# Minibinder mutations against a GFA protein

The target is GFA, a putative glutathione-dependent formaldehyde-activating enzyme from Betaproteobacteria.

Target sequence: MLTGGCLCGAVRYRFTGTPSRVSYCHCSQCRRFTGAPVFAAALVARETLVVEGEPREYRSSRHGIRQFCGTCGSSLFFAFDTRADQIEILLGTLDDAADVVPTFHGFDAARIPWFDVKDDLPRHAAMP

Starting binder sequence: GYPIPPAEMTEDELEELMEQFAENGFTEEDVERAFREAIEVNGADPDEMEAIYREALAIFRRIKQQ

Folding the sequences together gives this model.
């Protein structure tokens, strides 16, 4: 079982099971959403996630929904409204992320050139 | 964001992806490379993926004209 939440504690979550994917995304929307040079998240079945508190939502694209804490601004989740059974949990909001390890980079063609993680992971221009 | 395999995308989702490509400054060559890589990674049927790629490219071109 993994737990996490926003900076101020107004939104907390727990999840059970194994993420279907853990990845970096370098796209421009993900960078702006986090305010960091890269987004990193675990894709989980929504039924395995329990959220306490009420994150706010922002529709960032045709189908993309980004959730964040309305009190402190922490970015927490991303989902496509066309894929209601899945949701991404941002790795930076986990209480302990040590064993939730990305396995590839998405949107590497949009990567900021000075930000380059030293790993041997697959890098996809957009998607695997 | 997270990847959806192109063979599983609806037309609306494919349009979403092409909008993201355009927003991130992708070229037509980048679109071709992305779909070629998806075939290799997913082991997809090349003929089915060719049809999806041609639809994607048509969408991308329309977006770039706006």
């Amino acid at each position: 079982m993994l737990t996490g939440g926003c900076l101020c504690g107004a939104v907390r979550y727990r999840f059970t099971g194994t993420p279907s994917r853990v990845s970096y995304c370098h796209c421009s929307q993900c960078r702006r959403f986090t305010g960091a040079p890269v987004f990193a998240a675990a894709l989980v079945a929504r039924e395995t996630l329990v959220v306490e508190g009420e994150p706010r939502e922002y529709r960032s694209s045709r189908h993309g929904i980004r959730q964040f804490c309305g009190t402190c601004g922490s970015s927490l989740f991303f989902a496509f409204d066309t894929r209601a059974d899945q949701i991404e949990i941002l790795l930076g909001t986990l209480d302990d992320a040590a064993d939730v390890v990305p396995t590839f980079h998405g949107f590497d063609a949009a990567r900021i050139p000075w930000f380059d993680v030293k790993d041997d992971l697959p890098r996809h221009a957009a998607m695997p | 964001g997270y990847p959806i395999p192109p063979a599983e995308m609806t037309e609306d989702e494919l349009e979403e992806l092409m909008e993201q490509f355009a927003e991130n400054g992708f070229t037509e060559e980048d679109v071709e490379r992305a779909f070629r890589e998806a075939i290799e990674v997913n082991g997809a049927d090349p003929d089915e993926m060719e049809a999806i790629y041609r639809e994607a490219l048509a969408i991308f071109r329309r977006i770039k004209q706006q």

All structures and binding effects here are computed, not measured.

## Helix 1 and the loop that follows it

Trial 1 pairs L17Y with F26H. Binder Leu17 rests on target Met127, and binder Phe26 on target Phe107, Ala109, Ala125 and Ala126. The variant is predicted to be far worse than the incumbent, which is the starting design. Tyr17 meets target Phe107 and hydrogen-bonds to the Met127 backbone, but His26 keeps only Ala109. A smaller, more polar ring probably suits this nonpolar patch poorly, though either mutation could be responsible.

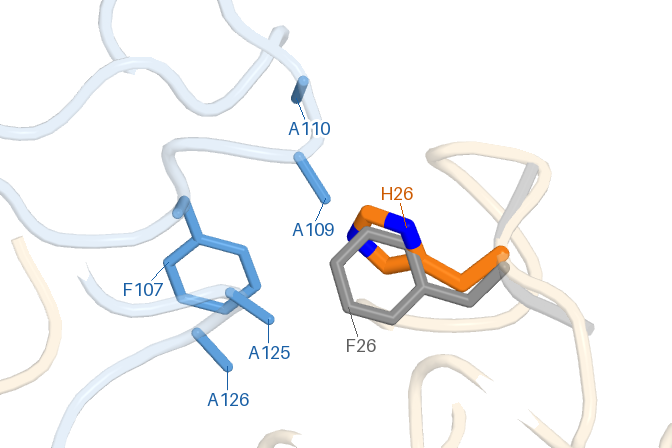
F26H with target Phe107, Ala109, Ala110, Ala125 and Ala126; old side chains are gray, new ones orange and target residues blue. Each close-up shows one of several predicted models, with close polar atoms joined by dashes; only those that persist from model to model count as bonds in the text.

Trial 2 combines E15D and N24A. Binder Glu15 forms a salt bridge with target Arg62, while binder Asn24 hydrogen-bonds to target Ser28 and touches Cys27 and Ala110. The modelled hold on the target becomes much looser, and the binder cannot be placed reliably. Aspartate has less reach than glutamate, and alanine cannot make side-chain hydrogen bonds; both changes may matter.

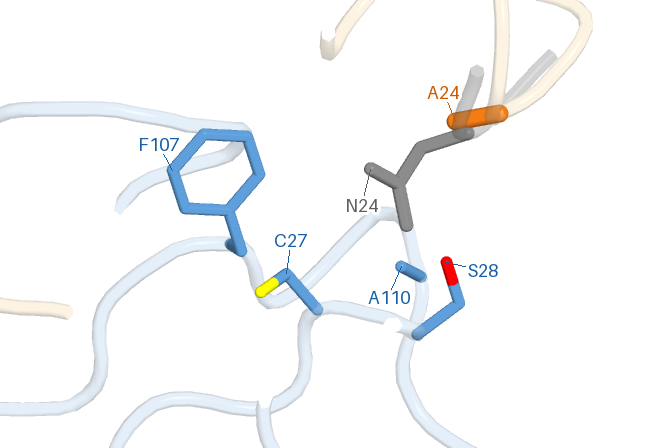
N24A with target Cys27, Ser28, Phe107 and Ala110.

Trial 3 makes D12Q and F26D. Binder Asp12 lies against target His63, and binder Phe26 covers the nonpolar patch around target Phe107. The computed effect on binding is strongly unfavorable. No dependable arrangement emerges, plausibly because a charged group replaces the ring on that patch, although D12Q may contribute.

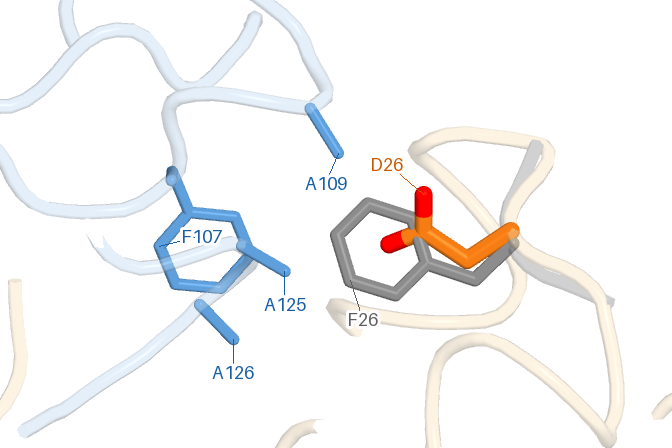
F26D, laid onto the earlier design's pose, with target Phe107, Ala109, Ala125 and Ala126.

Trial 4 introduces E16P and N24G. Binder Glu16 hydrogen-bonds to target Ser61 and the backbone of Arg62 and His63, while binder Asn24 bonds to target Ser28. The prediction is far worse than for the incumbent, with the binder's position uncertain. Both mutations remove hydrogen-bonding side chains, and proline and glycine may also destabilize helix 1.

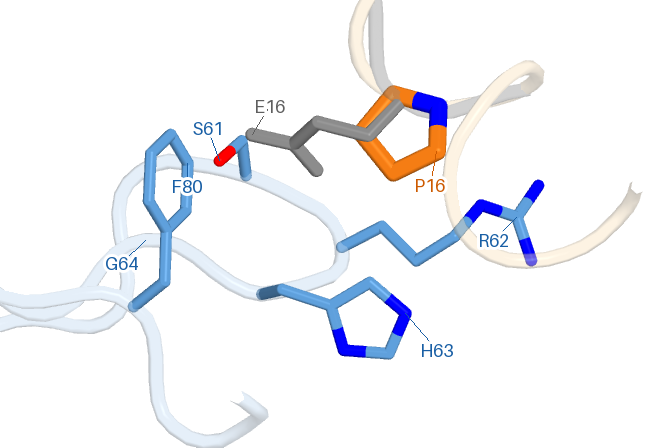
E16P, laid onto the earlier design's pose, with target Ser61, Arg62, His63, Gly64 and Phe80.

Trial 5 combines E13W, E15D and E19Q. Binder Glu13 engages target Thr82 and Arg83, and binder Glu15 and Glu19 form salt bridges with target Arg62. The expected hold is much looser, and no trustworthy complex results. Removing two negative charges and shortening a third side chain probably weakens the match to these arginines.

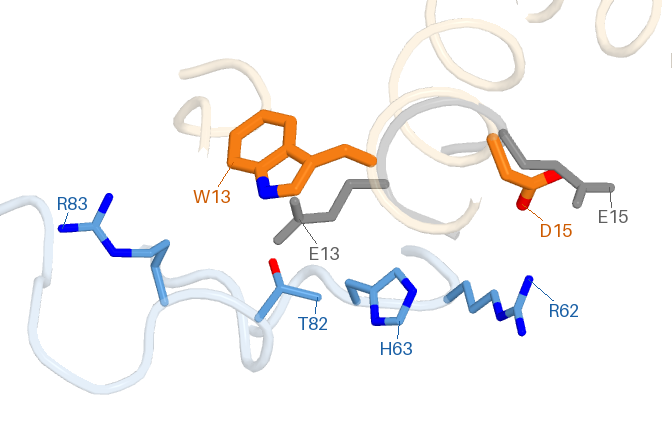
E13W and E15D with target Arg62, His63, Thr82 and Arg83.

## The N-terminal loop and the helices

Trial 6 tests I4E alone. Binder Ile4 sits against target Phe80 and Arg83. The predicted effect on binding is unfavorable. Glu4 only grazes target Arg83 and Met127, and binder Tyr2 loses target Leu43, Phe78 and Glu88. Nonpolar contact appears more useful here than a negative charge, despite the nearby arginine.

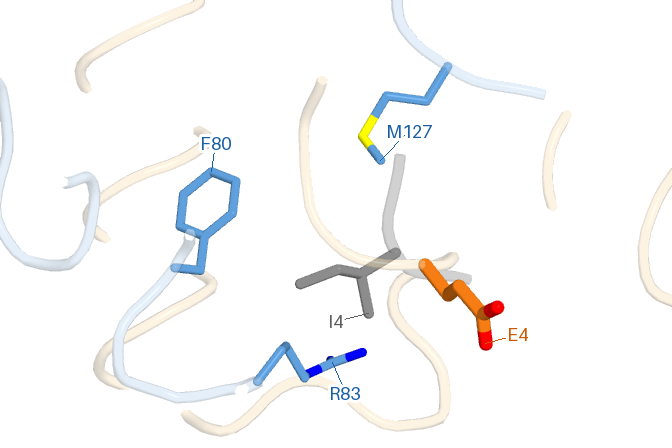
I4E with target Phe80, Arg83 and Met127.

Trial 7 makes E13Q, R33M and A38S. Binder Glu13 bonds to target Thr82 and Arg83; in helix 2, Arg33 brushes target Ala109 and Ala125, and Ala38 brushes Met127 and Pro128. The variant is computed to be far worse than the incumbent and cannot be positioned with confidence. Glutamine cannot keep the salt bridge to Arg83, but the contacts do not identify a cause.

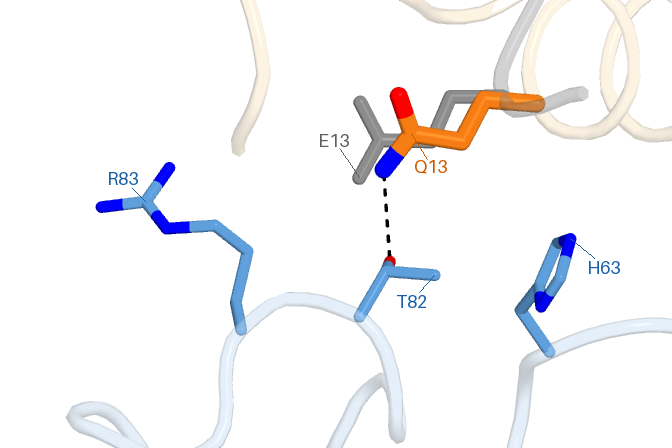
E13Q with target His63, Thr82 and Arg83.

Trial 8 pairs E16L with Q20V. Binder Glu16 hydrogen-bonds to the target's Ser61–His63 loop, and binder Gln20 touches target Phe107. The modelled hold is much looser, with no reliable placement. Leucine cannot supply those hydrogen bonds, and the shorter valine may fit helix 1 and reach Phe107 less well.

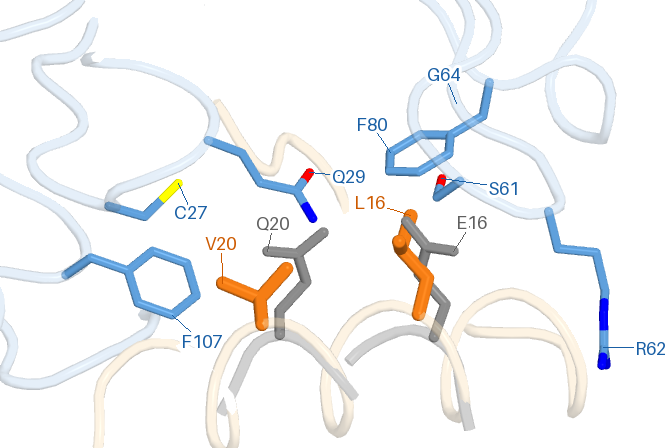
E16L and Q20V with target Cys27, Gln29, Ser61, Arg62, Gly64, Phe80 and Phe107.

Trial 9 tests Q20H alone, replacing the binder glutamine that touches target Phe107. The computed effect on binding is favorable, and the variant becomes the incumbent. His20 retains target Phe107 and adds Cys27 and Gln29. Its flat, polar ring seems well suited to a site bordered by both aromatic and polar residues. Some binder contacts elsewhere shift, including those of Ile4, which leaves target Phe80.

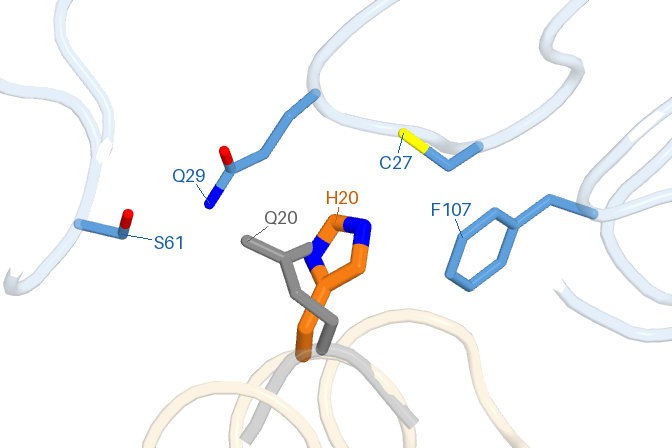
Q20H with target Cys27, Gln29, Ser61 and Phe107.

Trial 10 makes E13V. In the incumbent, binder Glu13 hydrogen-bonds to target Thr82. The variant is predicted to be roughly equivalent and is not kept. Val13 makes only a glancing contact with target His63, suggesting that the bond to Thr82 contributes little in this design.

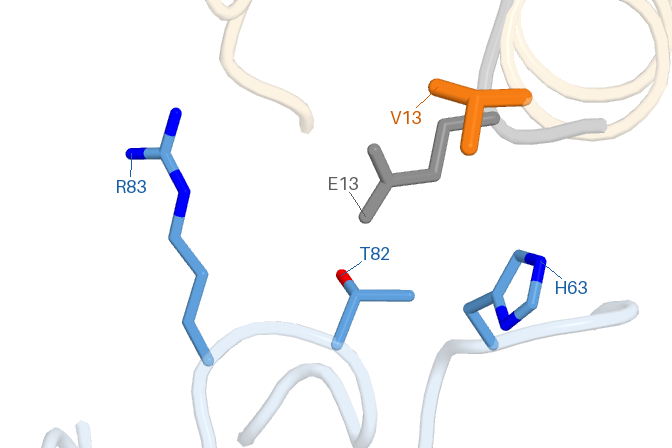
E13V with target His63, Thr82 and Arg83.

Trial 11 combines E13D and E16L. Binder Glu13 bonds to target Thr82, and binder Glu16 to target Ser61 and the backbone from Arg62 to Gly64. The expected hold is much looser, and the binder's placement is unresolved. Because position 13 tolerates valine, losing the Glu16 hydrogen bonds is the likelier cause, though E16L is not tested alone.

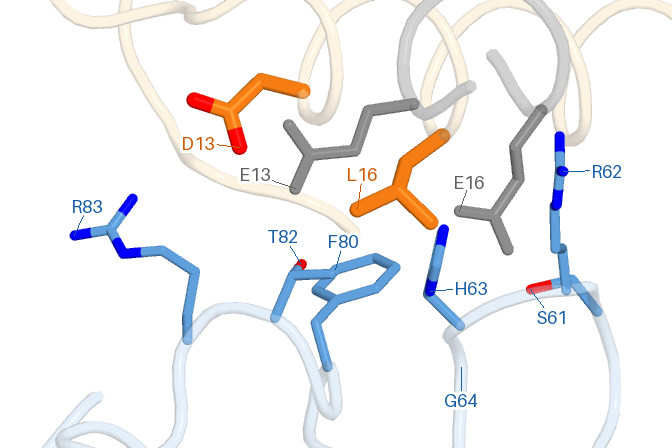
E16L and E13D with target Ser61, Arg62, His63, Gly64, Phe80, Thr82 and Arg83.

## The N-terminal residues and accompanying positions

Trial 12 tests Y2R. Binder Tyr2 lies against target Leu43, Phe80 and Glu88. The predicted effect on binding is about nil, so the incumbent stays. Arg2 gives up those contacts and approaches the like charge of target Arg21. The contacts do not explain why this costs so little.

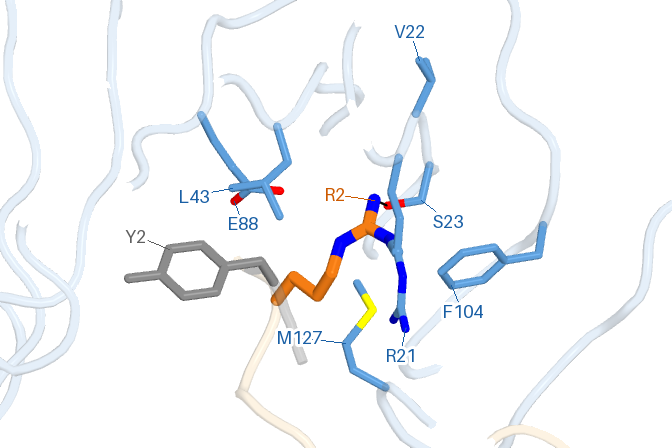
Y2R with target Arg21, Val22, Ser23, Leu43, Glu88, Phe104 and Met127.

Trial 13 pairs P3L with E37K. Binder Pro3 touches target Met127, while binder Glu37 touches target His124 and hydrogen-bonds to the Ala125 backbone. The variant is computed to be far worse than the incumbent. Leu3 reaches target Arg21, Phe104, Phe107 and Pro128, but Lys37 only skims His124, and binder Arg33 and Val41 lose target contacts too. Disruption along helix 2 may outweigh any gain at position 3.

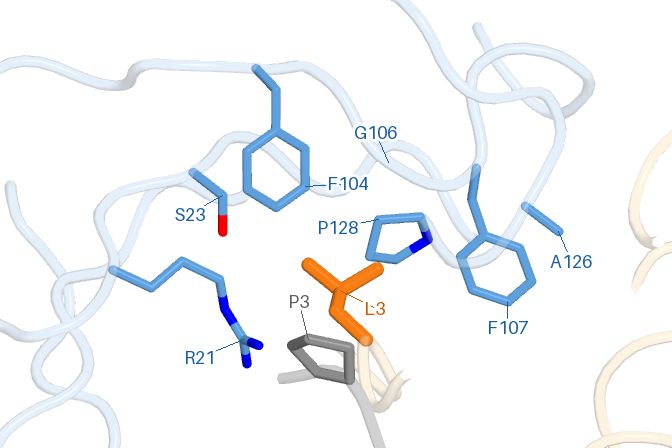
P3L with target Arg21, Ser23, Phe104, Gly106, Phe107, Ala126 and Pro128.

Trial 14 makes Y2Q and I4Y. Binder Tyr2 contacts target Leu43, Phe80 and Glu88, and binder Ile4 contacts target Arg83. The modelled hold is looser. Gln2 shifts to target Arg21 and Phe104, while Tyr4 meets Phe80 and Arg83 and hydrogen-bonds to Gln86. These new contacts do not account for the decline; since Y2R is tolerated, losing the Tyr2 ring is unlikely to explain it alone.

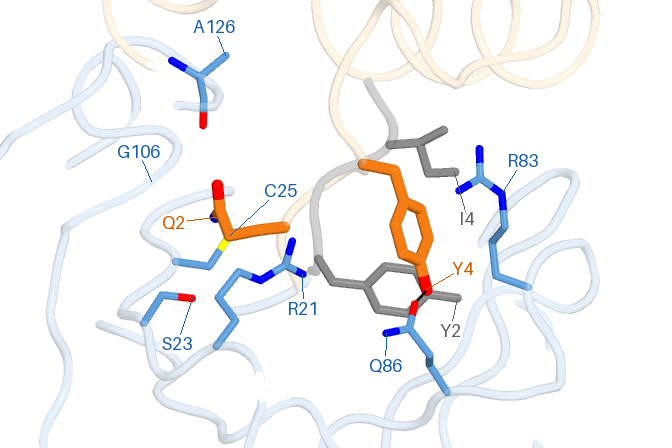
Y2Q and I4Y with target Arg21, Ser23, Cys25, Arg83, Gln86, Gly106 and Ala126.

Trial 15 introduces G1W and P3F. The binder's Gly1 backbone hydrogen-bonds to target Glu88, and its Pro3 touches target Met127. The predicted effect on binding is favorable, and both mutations enter the incumbent. Trp1 lies against target Ser61, Phe80 and Phe107. Phe3 contacts target Arg21, Cys25, Phe104, Gly106, Phe107, Met127 and Pro128, and its backbone bonds to Arg21. The large rings probably fill nonpolar space that glycine and proline leave open, though their shares cannot be separated.

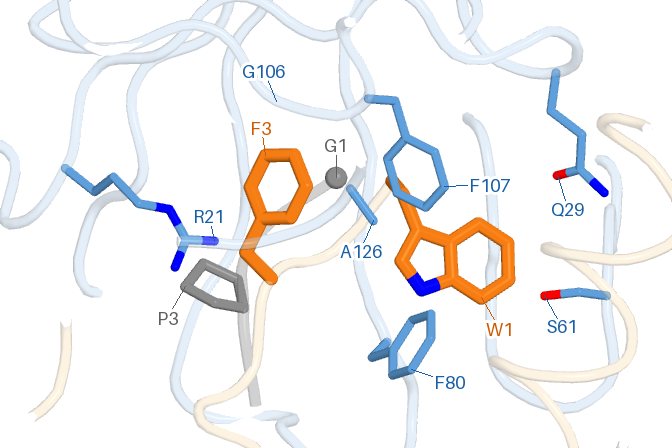
P3F and G1W with target Arg21, Gln29, Ser61, Phe80, Gly106, Phe107 and Ala126.

Trial 16 combines Y2F, N24E and D30I. Binder Tyr2 now touches target Leu43, Phe78, Phe80 and Arg83 and hydrogen-bonds to Gln86. Binder Asn24 bonds to target Ser28, and binder Asp30 has no consistent partner. The variant is predicted to be better than the incumbent and replaces it. Phe2 gives up the hydrogen bond but adds target Ala79 and Glu88, Glu24 preserves the Ser28 bonds, and Ile30 meets target Ala109. Added nonpolar contact may explain the gain, but no mutation is isolated.

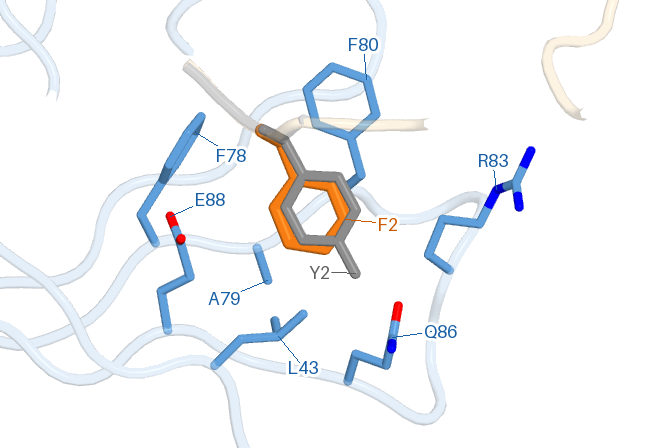
Y2F with target Leu43, Phe78, Ala79, Phe80, Arg83, Gln86 and Glu88.

Trial 17 makes W1G, P5S and E16D. Binder Trp1 touches target Ser61, Phe80 and Phe107, binder Pro5 has no lasting contact, and binder Glu16 bonds to the target's Ser61–His63 loop. The expected hold is neither appreciably tighter nor looser, and the incumbent stays. Gly1 makes only faint contacts and Ser5 no steady ones, while Asp16 still bonds to target Ser61 and the Arg62 backbone. This suggests that a shorter acid can serve at position 16 and that Trp1 is not essential.

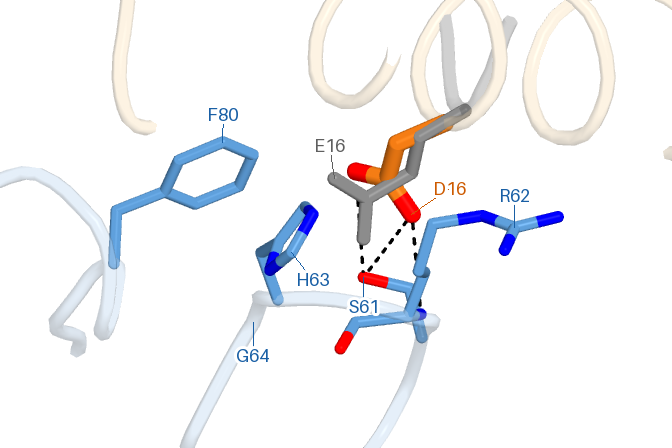
E16D with target Ser61, Arg62, His63, Gly64 and Phe80.

Trial 18 combines F3Y, T10Q and E15N. Binder Phe3 occupies the site around target Phe104 and Phe107, binder Thr10 grazes target Arg83, and binder Glu15 pairs with target Arg62. The computed effect on binding is unfavorable. Tyr3 bonds to the target's Pro128 backbone but loses Cys25, Phe104, Gly106 and Phe107. Asn15 lacks the salt bridge, and Gln10 remains peripheral. The hydroxyl may draw the ring out of its site, and the lost charge may add to the cost.

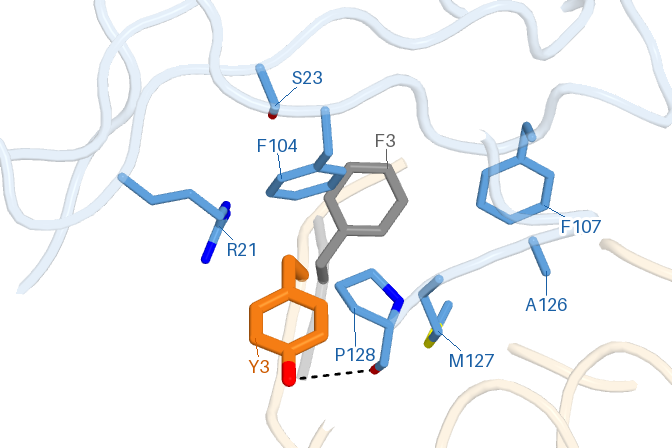
F3Y with target Arg21, Ser23, Phe104, Phe107, Ala126, Met127 and Pro128.

## The interface as a whole

The best design comes from trial 16 and carries G1W, Y2F, P3F, Q20H, N24E and D30I. It is predicted to bind far better than the starting design, with a confidently modelled interface.

Final binder sequence: WFFIPPAEMTEDELEELMEHFAEEGFTEEIVERAFREAIEVNGADPDEMEAIYREALAIFRRIKQQ

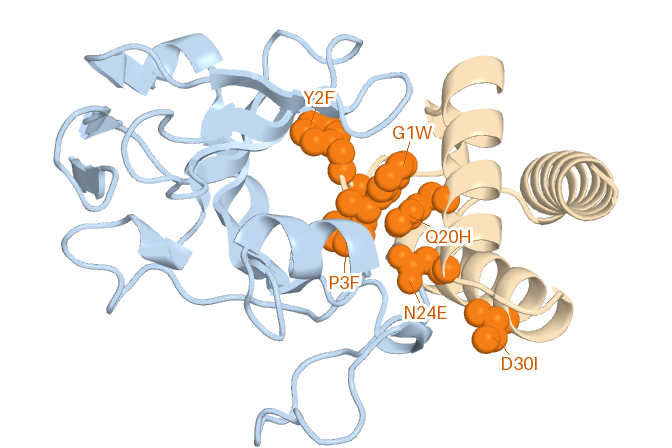
The final complex, with the target pale blue, the binder pale orange and side chains that differ from the start as orange spheres.

The predictions favor an aromatic, nonpolar N-terminus on the binder: phenylalanine at position 3 against target Phe104, Phe107 and Met127, and isoleucine at position 4 beside target Phe80. Trp1 and Phe2 extend this surface, although positions 1 and 2 tolerate other residues in some designs. Further along, the favored binder has histidine at position 20 between target Cys27, Gln29 and Phe107, and nonpolar Phe26 and Ile30 near target Ala109. Binder Leu17, Phe21 and helix 2 gather around target Met127.

At the polar contacts, the predictions favor binder glutamates at positions 15 and 19 facing target Arg62, an acid at 16 for the target's Ser61–His63 loop, and a hydrogen-bonding side chain at 24 for target Ser28. They disfavor glutamate at binder position 4. Less certainly, because these mutations come in combinations, they also argue against leucine or proline at 16, alanine or glycine at 24, polar residues at 26, tyrosine at 3 and lysine at 37.